# Designing a nanobody against a DUF7718 domain-containing protein

The site on this DUF7718 domain-containing protein from Natrialbaceae poses a problem of mixed chemistry. Its strands and helices place aromatic and aliphatic side chains right beside charged ones, so a binder has to cover greasy surface without leaving nearby charges short of water or partners. All structures and outcomes here come from prediction, and real binding may differ.

Target sequence: MKRSFELSEYAGRPYHLVIRGEPDLTDPDEFAVTVYYNDPERGSSIPVARIDTDHGQSHLDKLFLEDAPKEWMDIDLWDAVDYLIDHHPEYARKHRDLTER

Starting nanobody: QVQLQESGGGLVQAGGSLRLSCAASGRTFVIFLFGWYRQAPGKERELVATISRGGGTNYADSVRGRFTIARDNAKNTVYLQMNSLNPEDTAVYYCNAFILDGETKDFNAYWGQGTQVTVSS

The predicted pose of the binder on its target:
Amino acid sequence: MKRSFELSEYAGRPYHLVIRGEPDLTDPDEFAVTVYYNDPERGSSIPVARIDTDHGQSHLDKLFLEDAPKEWMDIDLWDAVDYLIDHHPEYARKHRDLTER
Amino acid sequence: QVQLQESGGGLVQAGGSLRLSCAASGRTFVIFLFGWYRQAPGKERELVATISRGGGTNYADSVRGRFTIARDNAKNTVYLQMNSLNPEDTAVYYCNAFILDGETKDFNAYWGQGTQVTVSS
Repeated sequence: MKRSFELSEYAGRPYHLVIRGEPDLTDPDEFAVTVYYNDPERGSSIPVARIDTDHGQSHLDKLFLEDAPKEWMDIDLWDAVDYLIDHHPEYARKHRDLTER
Repeated sequence: QVQLQESGGGLVQAGGSLRLSCAASGRTFVIFLFGWYRQAPGKERELVATISRGGGTNYADSVRGRFTIARDNAKNTVYLQMNSLNPEDTAVYYCNAFILDGETKDFNAYWGQGTQVTVSS
């Protein structure tokens, strides 16, 4: 099951959050929460950060950094949602700073 | 079922202030994100401000420094303090919330019916 919504606009760039959970969002066995923006020039979605369960334990991927190591967390879907909502302005700012060089 | 009710809209002169409120009511639920949106005639709805469960805030560039979003978790209420209003702020303002419903176990977006804000010059 999948849900998405707009978070904020930073420097003219709207950021979104997408939630995926299997089999559903109420008590998922597996989940992913991704912050992304759409790049109209490339016609694609650009992920900035994700918390997911793909490697058997929840972890944060800071996708705005090249080769950042996974940050392992004890976190459920709903705390992951809160975490990314709260931290996405910092990630968006840092991503913009790195790509505008 | 969860319901959102806005209040506090009205007519105000340019340079004035208004405070909007939006209260969530219903049975057991968790509110992850409150937001205020606005829609002026002939325009698309735009994000004004958000506040997360942890208190993190974000603002549209057009309102940053003039508007303040705050929430009262005990009352399940979000506020939008609007200062230094100008005619371009005239719109219907909508409360939005992303809520986990404790009865249905669904995570969904909920919208209020809107409250008119009119700023005269």

Residues are numbered sequentially along each chain, not by an antibody scheme. Every edit is to the nanobody and is made on the running best, initially the starting design.

## 1. Ser52Asp

Ser52Asp in CDR2 is predicted to destabilize the complex severely and is dropped. The serine lies against the target's Ile85 and hydrogen-bonds to its Asp86, whereas the variant cannot be placed reliably. Repulsion between neighbouring carboxylates is a likely cause.

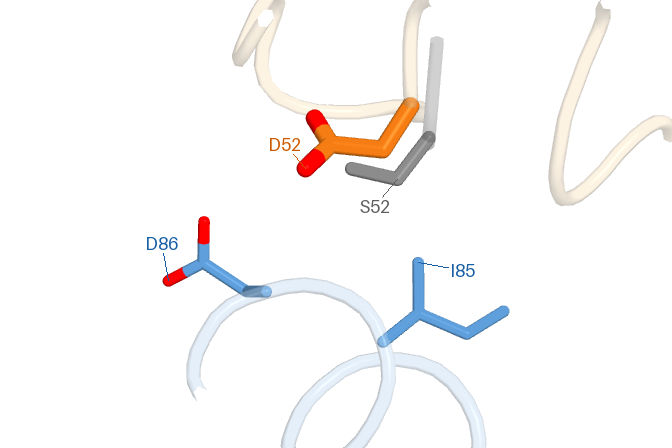
Ser52Asp beside the target's Ile85 and Asp86, with the old side chain gray, the new one orange and target residues blue. The close-ups each come from a single predicted structure, whose polar contacts are dashed; some don't hold up in repeat predictions, and the text doesn't count them.

## 2. Lys105Arg

With Lys105Arg in CDR3, the modelled interaction gets stronger, making this the running best. The lysine rests on the target's Thr26, while the arginine only grazes its Trp78. The gain may come from an accompanying shift in pose: the nanobody's Phe32 reaches the target's Val81 and Ile85, and framework Tyr37 hydrogen-bonds to the backbone of target Leu7, although some CDR2 packing is lost.

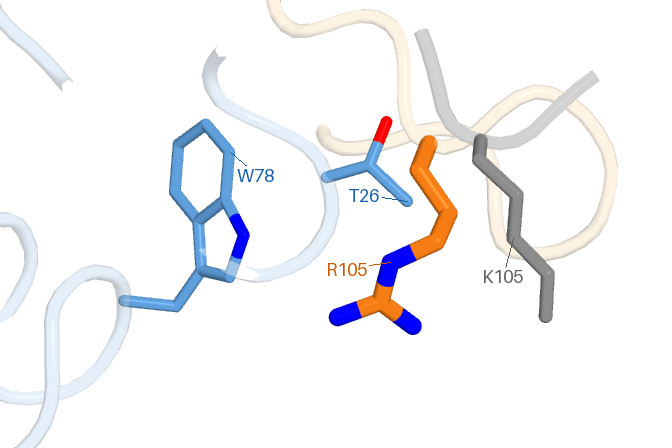
Lys105Arg with the target's Thr26 and Trp78.

## 3. Arg53Tyr, Phe107Leu and Asn108Arg

Arg53Tyr in CDR2, with Phe107Leu and Asn108Arg in CDR3, gives what is expected to be a much weaker binder, and none is kept. No dependable pose emerges. The edits remove a salt bridge to the target's Asp82, shrink the side chain covering its Phe5, Ile19, Trp78 and Val81, and replace a hydrogen-bond partner of its Arg3 with a like charge. Any of these could be responsible.

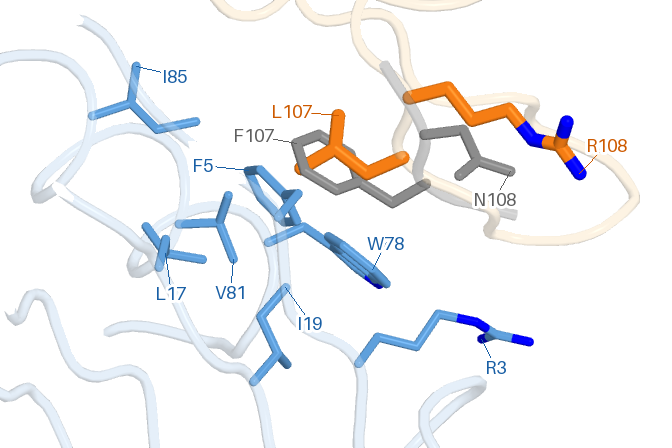
Phe107Leu and Asn108Arg near the target's Arg3, Phe5, Ile19 and Trp78.

## 4. Phe32Tyr, Arg105Thr and Phe107Met

The modelled interaction gets far weaker when Phe32Tyr in CDR1 joins Arg105Thr and Phe107Met, so the running best stands. Both original phenylalanines touch the target's Trp78 and Val81, and Arg105 sits at the margin. The variant's placement is too uncertain to describe. Disturbing both rings plausibly spoils the hydrophobic fit, but no edit can be singled out.

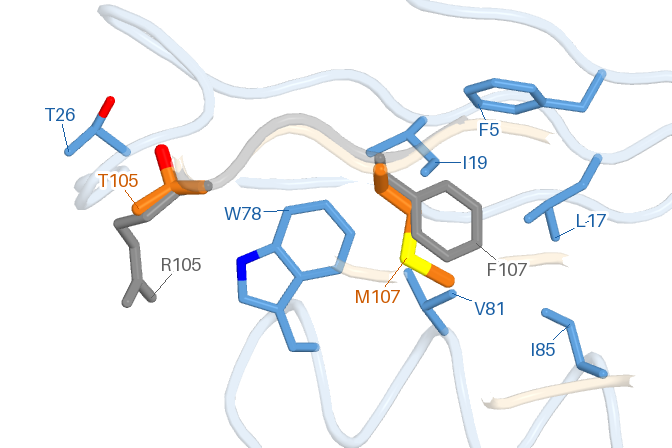
Phe107Met and Arg105Thr, laid onto the earlier design's pose, near the target's Phe5, Ile19, Thr26 and Trp78.

## 5. Phe32Lys

Phe32Lys is predicted to destabilize the complex and is not retained. The lysine still lies along the target's Trp78, Val81 and Asp82, adding a salt bridge to Asp82 and a hydrogen bond to the Trp78 backbone, but it loses Ile85. These polar links apparently cannot replace the ring's broad nonpolar surface.

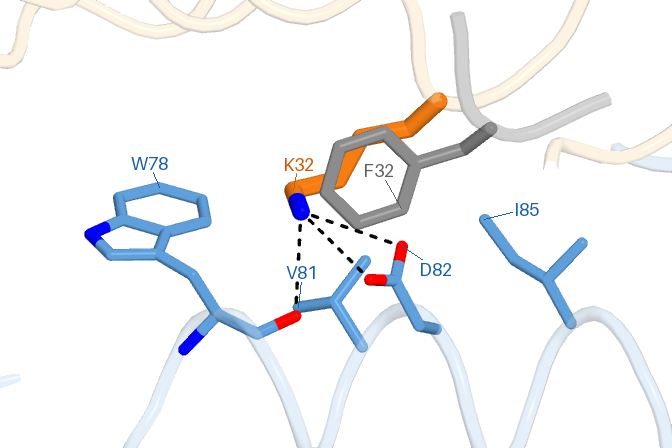
Phe32Lys with the target's Trp78, Val81, Asp82 and Ile85.

## 6. Phe98Leu

Phe98Leu in CDR3 yields an expected stronger binder, which becomes the running best. The phenylalanine spans the target's Phe5, Glu6 and Leu7, and the leucine keeps only Phe5. The nanobody's Leu33 now reaches target Leu7, while Tyr37 loses its backbone hydrogen bond there and Phe107 leaves target Val81. The smaller side chain may let its neighbours settle more comfortably against the strand.

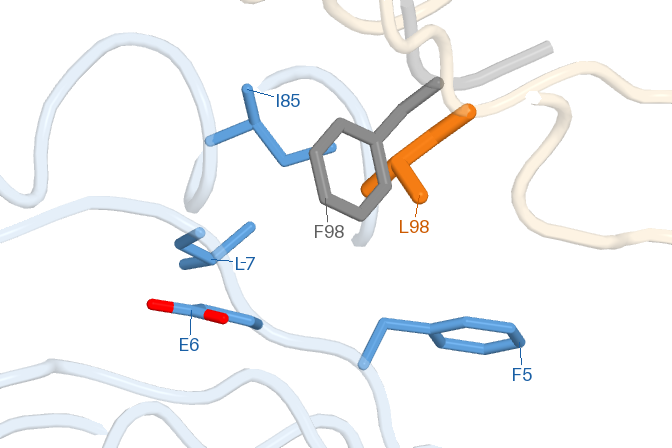
Phe98Leu with the target's Phe5, Glu6, Leu7 and Ile85.

## 7. Leu100Met

Leu100Met in CDR3 makes the modelled interaction weaker, and leucine stays. Either residue leans on the target's Trp78, and the nanobody's Ala109 even gains contact with target Phe5. The contacts do not explain the loss, though holding a flexible methionine still may carry a cost.

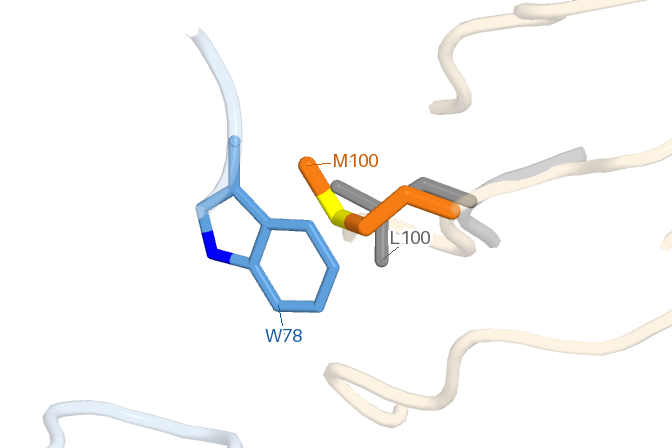
Leu100Met against the target's Trp78.

## 8. Phe32Ser

Phe32Ser is expected to give a far weaker binder and is discarded. Serine hydrogen-bonds to the target's Asp82 but gives up the ring's packing against Trp78, Val81 and Asp82. Contacts gained elsewhere do not compensate. Since the longer lysine costs less, this position seems to need enough nonpolar bulk to cover the helix.

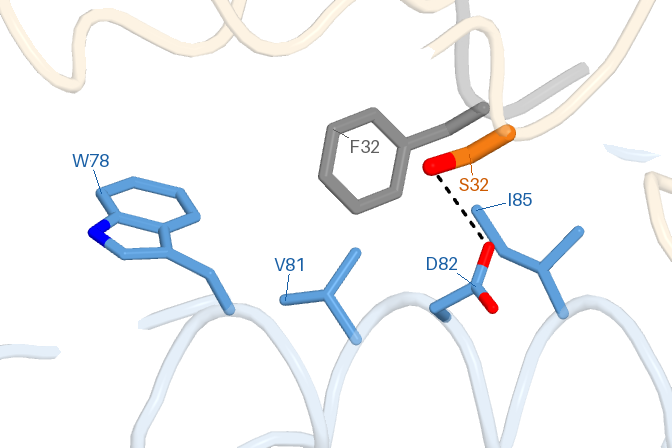
Phe32Ser with the target's Trp78, Val81, Asp82 and Ile85.

## 9. Asn58Thr, Phe107Tyr and Ala109Ser

Together, Asn58Thr in CDR2 and Phe107Tyr and Ala109Ser in CDR3 leave the modelled interaction about the same, and the running best is unchanged. Thr58 trades a hydrogen bond to the backbone of target Glu9 for contact with the target's Ser8 and Pro89. Tyr107 keeps the target's Phe5 and Ile19 and reaches Leu25, Leu77 and Val81, but loses Trp78 and the backbone bond to Arg3. Ser109 sits more closely on target Phe5. Gains and losses may cancel.

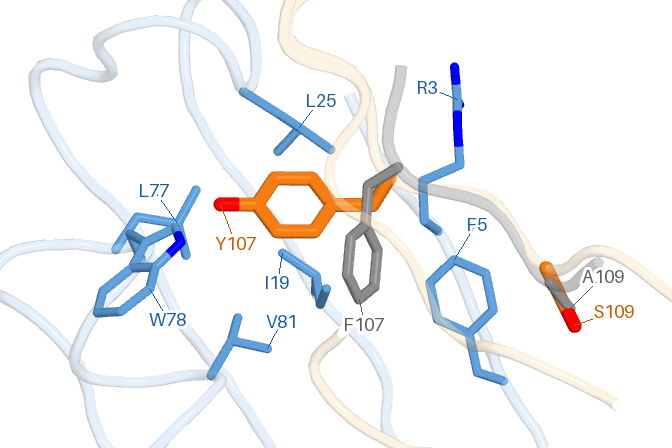
Phe107Tyr and Ala109Ser among the target's Arg3, Phe5, Ile19, Leu25 and Leu77.

## 10. Val30Thr, Asn58Thr and Phe107Tyr

Val30Thr in CDR1, combined with Asn58Thr and Phe107Tyr, is predicted to stabilize the complex, and all three enter the running best. Thr30 meets the target's Trp78, where valine has no lasting contact, and Thr58 and Tyr107 sit as in candidate 9. The nanobody's Arg53 also reaches Trp78, Ala109 settles on target Phe5, and the Gly54 backbone bonds to target Asp86. The difference from candidate 9 could reflect Thr30, the retained Ala109 or both.

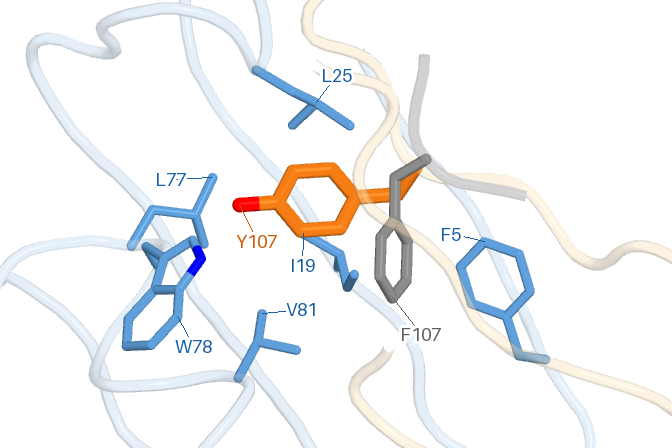
Phe107Tyr among the target's Phe5, Ile19, Leu25, Leu77, Trp78 and Val81.

## 11. Ala109Ser

On its own, Ala109Ser makes the modelled interaction much weaker, so alanine remains. Its contact with the target's Phe5 disappears and the pose shifts, separating the nanobody's Thr30 from target Trp78, Leu33 from target Ile85 and Gly54 from target Asp86. A hydroxyl may suit this spot less well than a plain methyl. Serine does touch Phe5 in candidate 9, but may have masked a gain there.

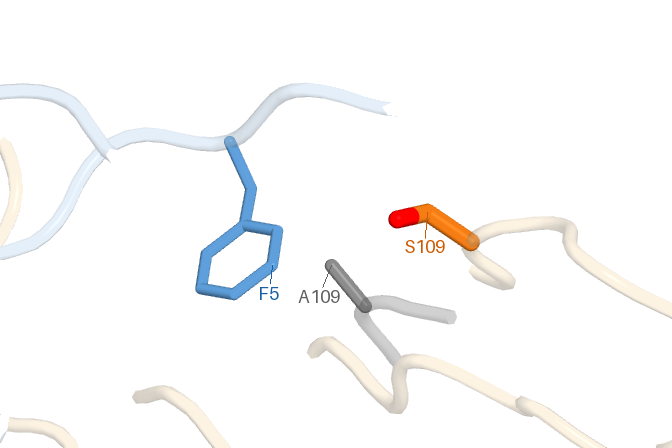
Ala109Ser beside the target's Phe5.

## 12. Thr30Ile

Thr30Ile brings no clear change in predicted stability and is not adopted. Isoleucine touches the target's Trp78 as threonine does, while the nanobody's Arg53 slips off that ring. The threonine hydroxyl therefore seems dispensable.

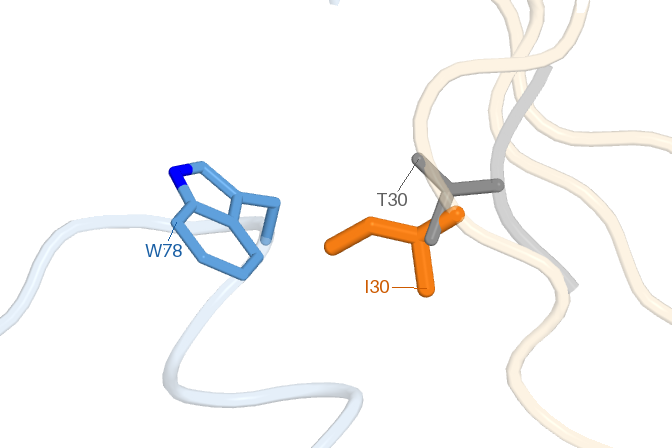
Thr30Ile against the target's Trp78.

## 13. Leu98Pro

A large destabilization is predicted for Leu98Pro, which is set aside. Proline keeps the target's Phe5 but loses the leucine's contact with its Ile85. The nanobody's Thr30 and Arg53 leave target Trp78, and Tyr107 moves from target Leu25 toward Arg3 and Trp78. Proline's constrained backbone and missing amide hydrogen probably distort the base of CDR3.

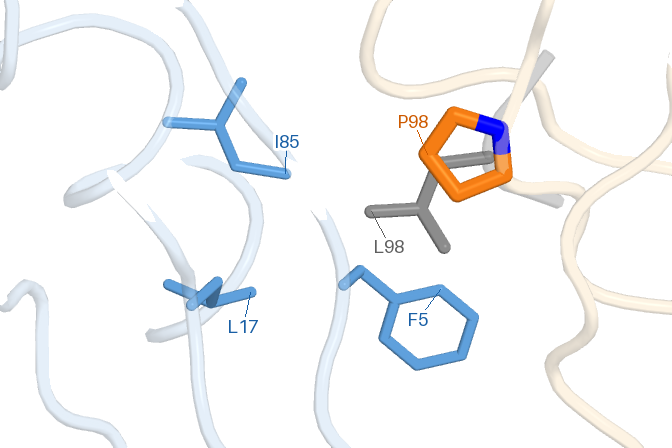
Leu98Pro with the target's Phe5, Leu17 and Ile85.

## 14. Gly55Asn

With Gly55Asn in CDR2, the expected binding is essentially unchanged, and glycine stays. Both residues merely brush the target's Asp86, suggesting that the added amide finds no useful partner.

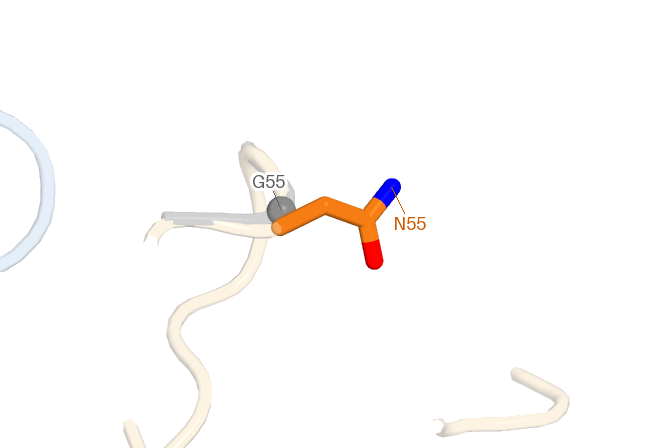
Gly55Asn, with no target residue close enough to be drawn.

## 15. Gly56Thr

The modelled interaction gets stronger with Gly56Thr in CDR2, giving a new running best. Glycine hardly reaches the target's Asp86, but threonine hydrogen-bonds to both its side chain and its backbone and rests against target Pro89. This pairing of hydroxyl and methyl appears to outweigh the loss of the nanobody's Gly54 bond to Asp86 and its Ser52 contact with target Ile85.

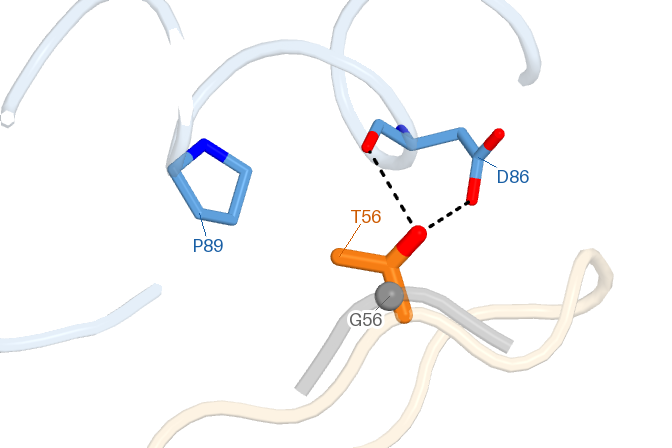
Gly56Thr with the target's Asp86 and Pro89.

## 16. Thr28Asp, Thr56Ser and Tyr107Phe

Thr28Asp in CDR1, Thr56Ser and Tyr107Phe are together expected to give a binder of similar strength, and none is carried forward. Position 28 makes no lasting contact either way. Ser56 keeps the bond to the backbone of target Asp86 but loses the side-chain bond and target Pro89. Phe107 exchanges the target's Leu25 and Leu77 for Trp78 and the backbone bond to Arg3. Either ring seems workable, although the combined edits could hide offsetting effects.

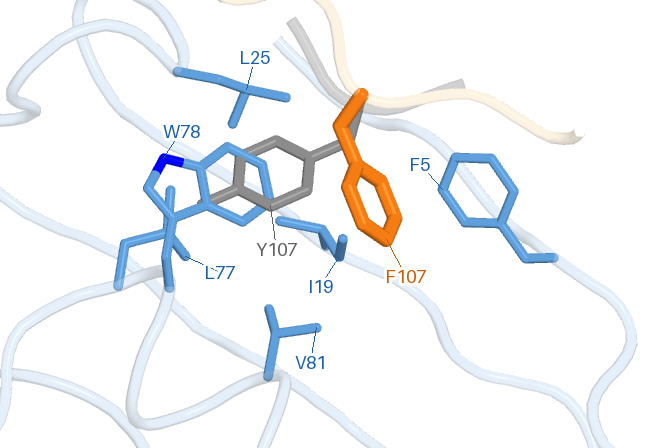
Tyr107Phe among the target's Phe5, Ile19, Leu25, Leu77, Trp78 and Val81.

## 17. Arg53Leu

Arg53Leu is predicted to destabilize the complex, so arginine stays. Leucine preserves contact with the target's Trp78 but cannot form the salt bridge to its Asp82, and the nanobody's Ser52 no longer rests against target Asp86. The missing charge pair is the likeliest explanation.

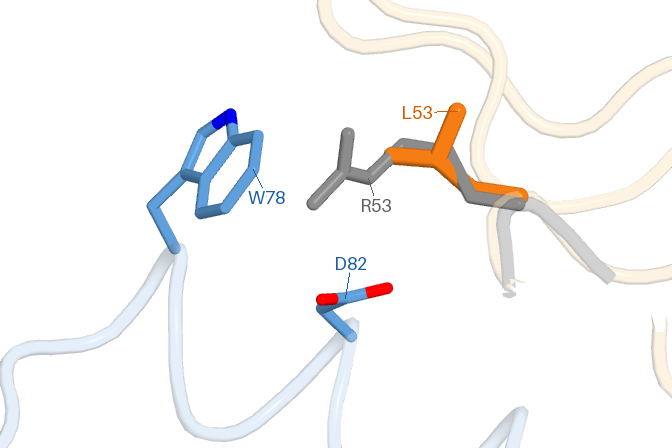
Arg53Leu with the target's Trp78 and Asp82.

## What this target wants from a binder

The overall best is candidate 15, which carries Val30Thr, Gly56Thr, Asn58Thr, Phe98Leu, Lys105Arg and Phe107Tyr. It is expected to be a much stronger binder than the starting design, and its interface is modelled with confidence.

Final nanobody: QVQLQESGGGLVQAGGSLRLSCAASGRTFTIFLFGWYRQAPGKERELVATISRGGTTTYADSVRGRFTIARDNAKNTVYLQMNSLNPEDTAVYYCNALILDGETRDYNAYWGQGTQVTVSS

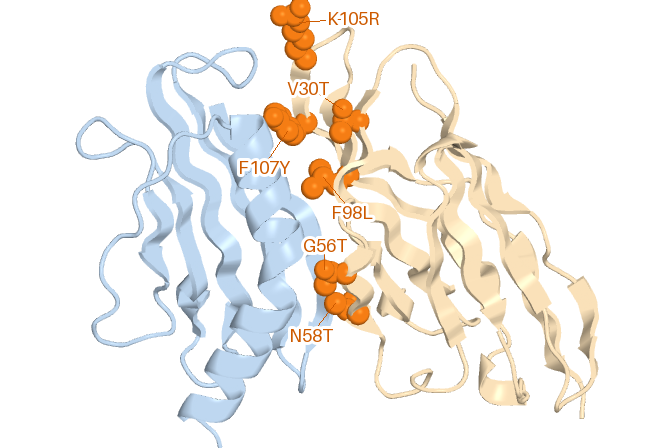
The whole final complex, with the target pale blue, the nanobody pale orange and side chains that differ from the start as orange spheres.

The predictions favor nonpolar cover across the middle of the site. The nanobody's Phe32 spans the target's Trp78, Val81 and Ile85, and an aromatic ring at nanobody position 107 lies against the target's Phe5 and Ile19. Around these rings, they favor Leu98 and a small Ala109 against target Phe5, and leucine over methionine at position 100.

On the acidic side of the target's helix, they favor complementary polar groups: the nanobody's Arg53 for Asp82, and its Ser52 and Thr56 hydroxyls for Asp86. Arginine is preferred to lysine at nanobody position 105, for less clear reasons, while positions 30 and 55 tolerate the alternatives tried.

The predictions argue against a carboxylate at nanobody position 52, lysine or serine at 32, proline at 98, serine at 109 and removing the charge at 53. Here, a new polar contact appears most useful when it leaves the hydrophobic cover intact.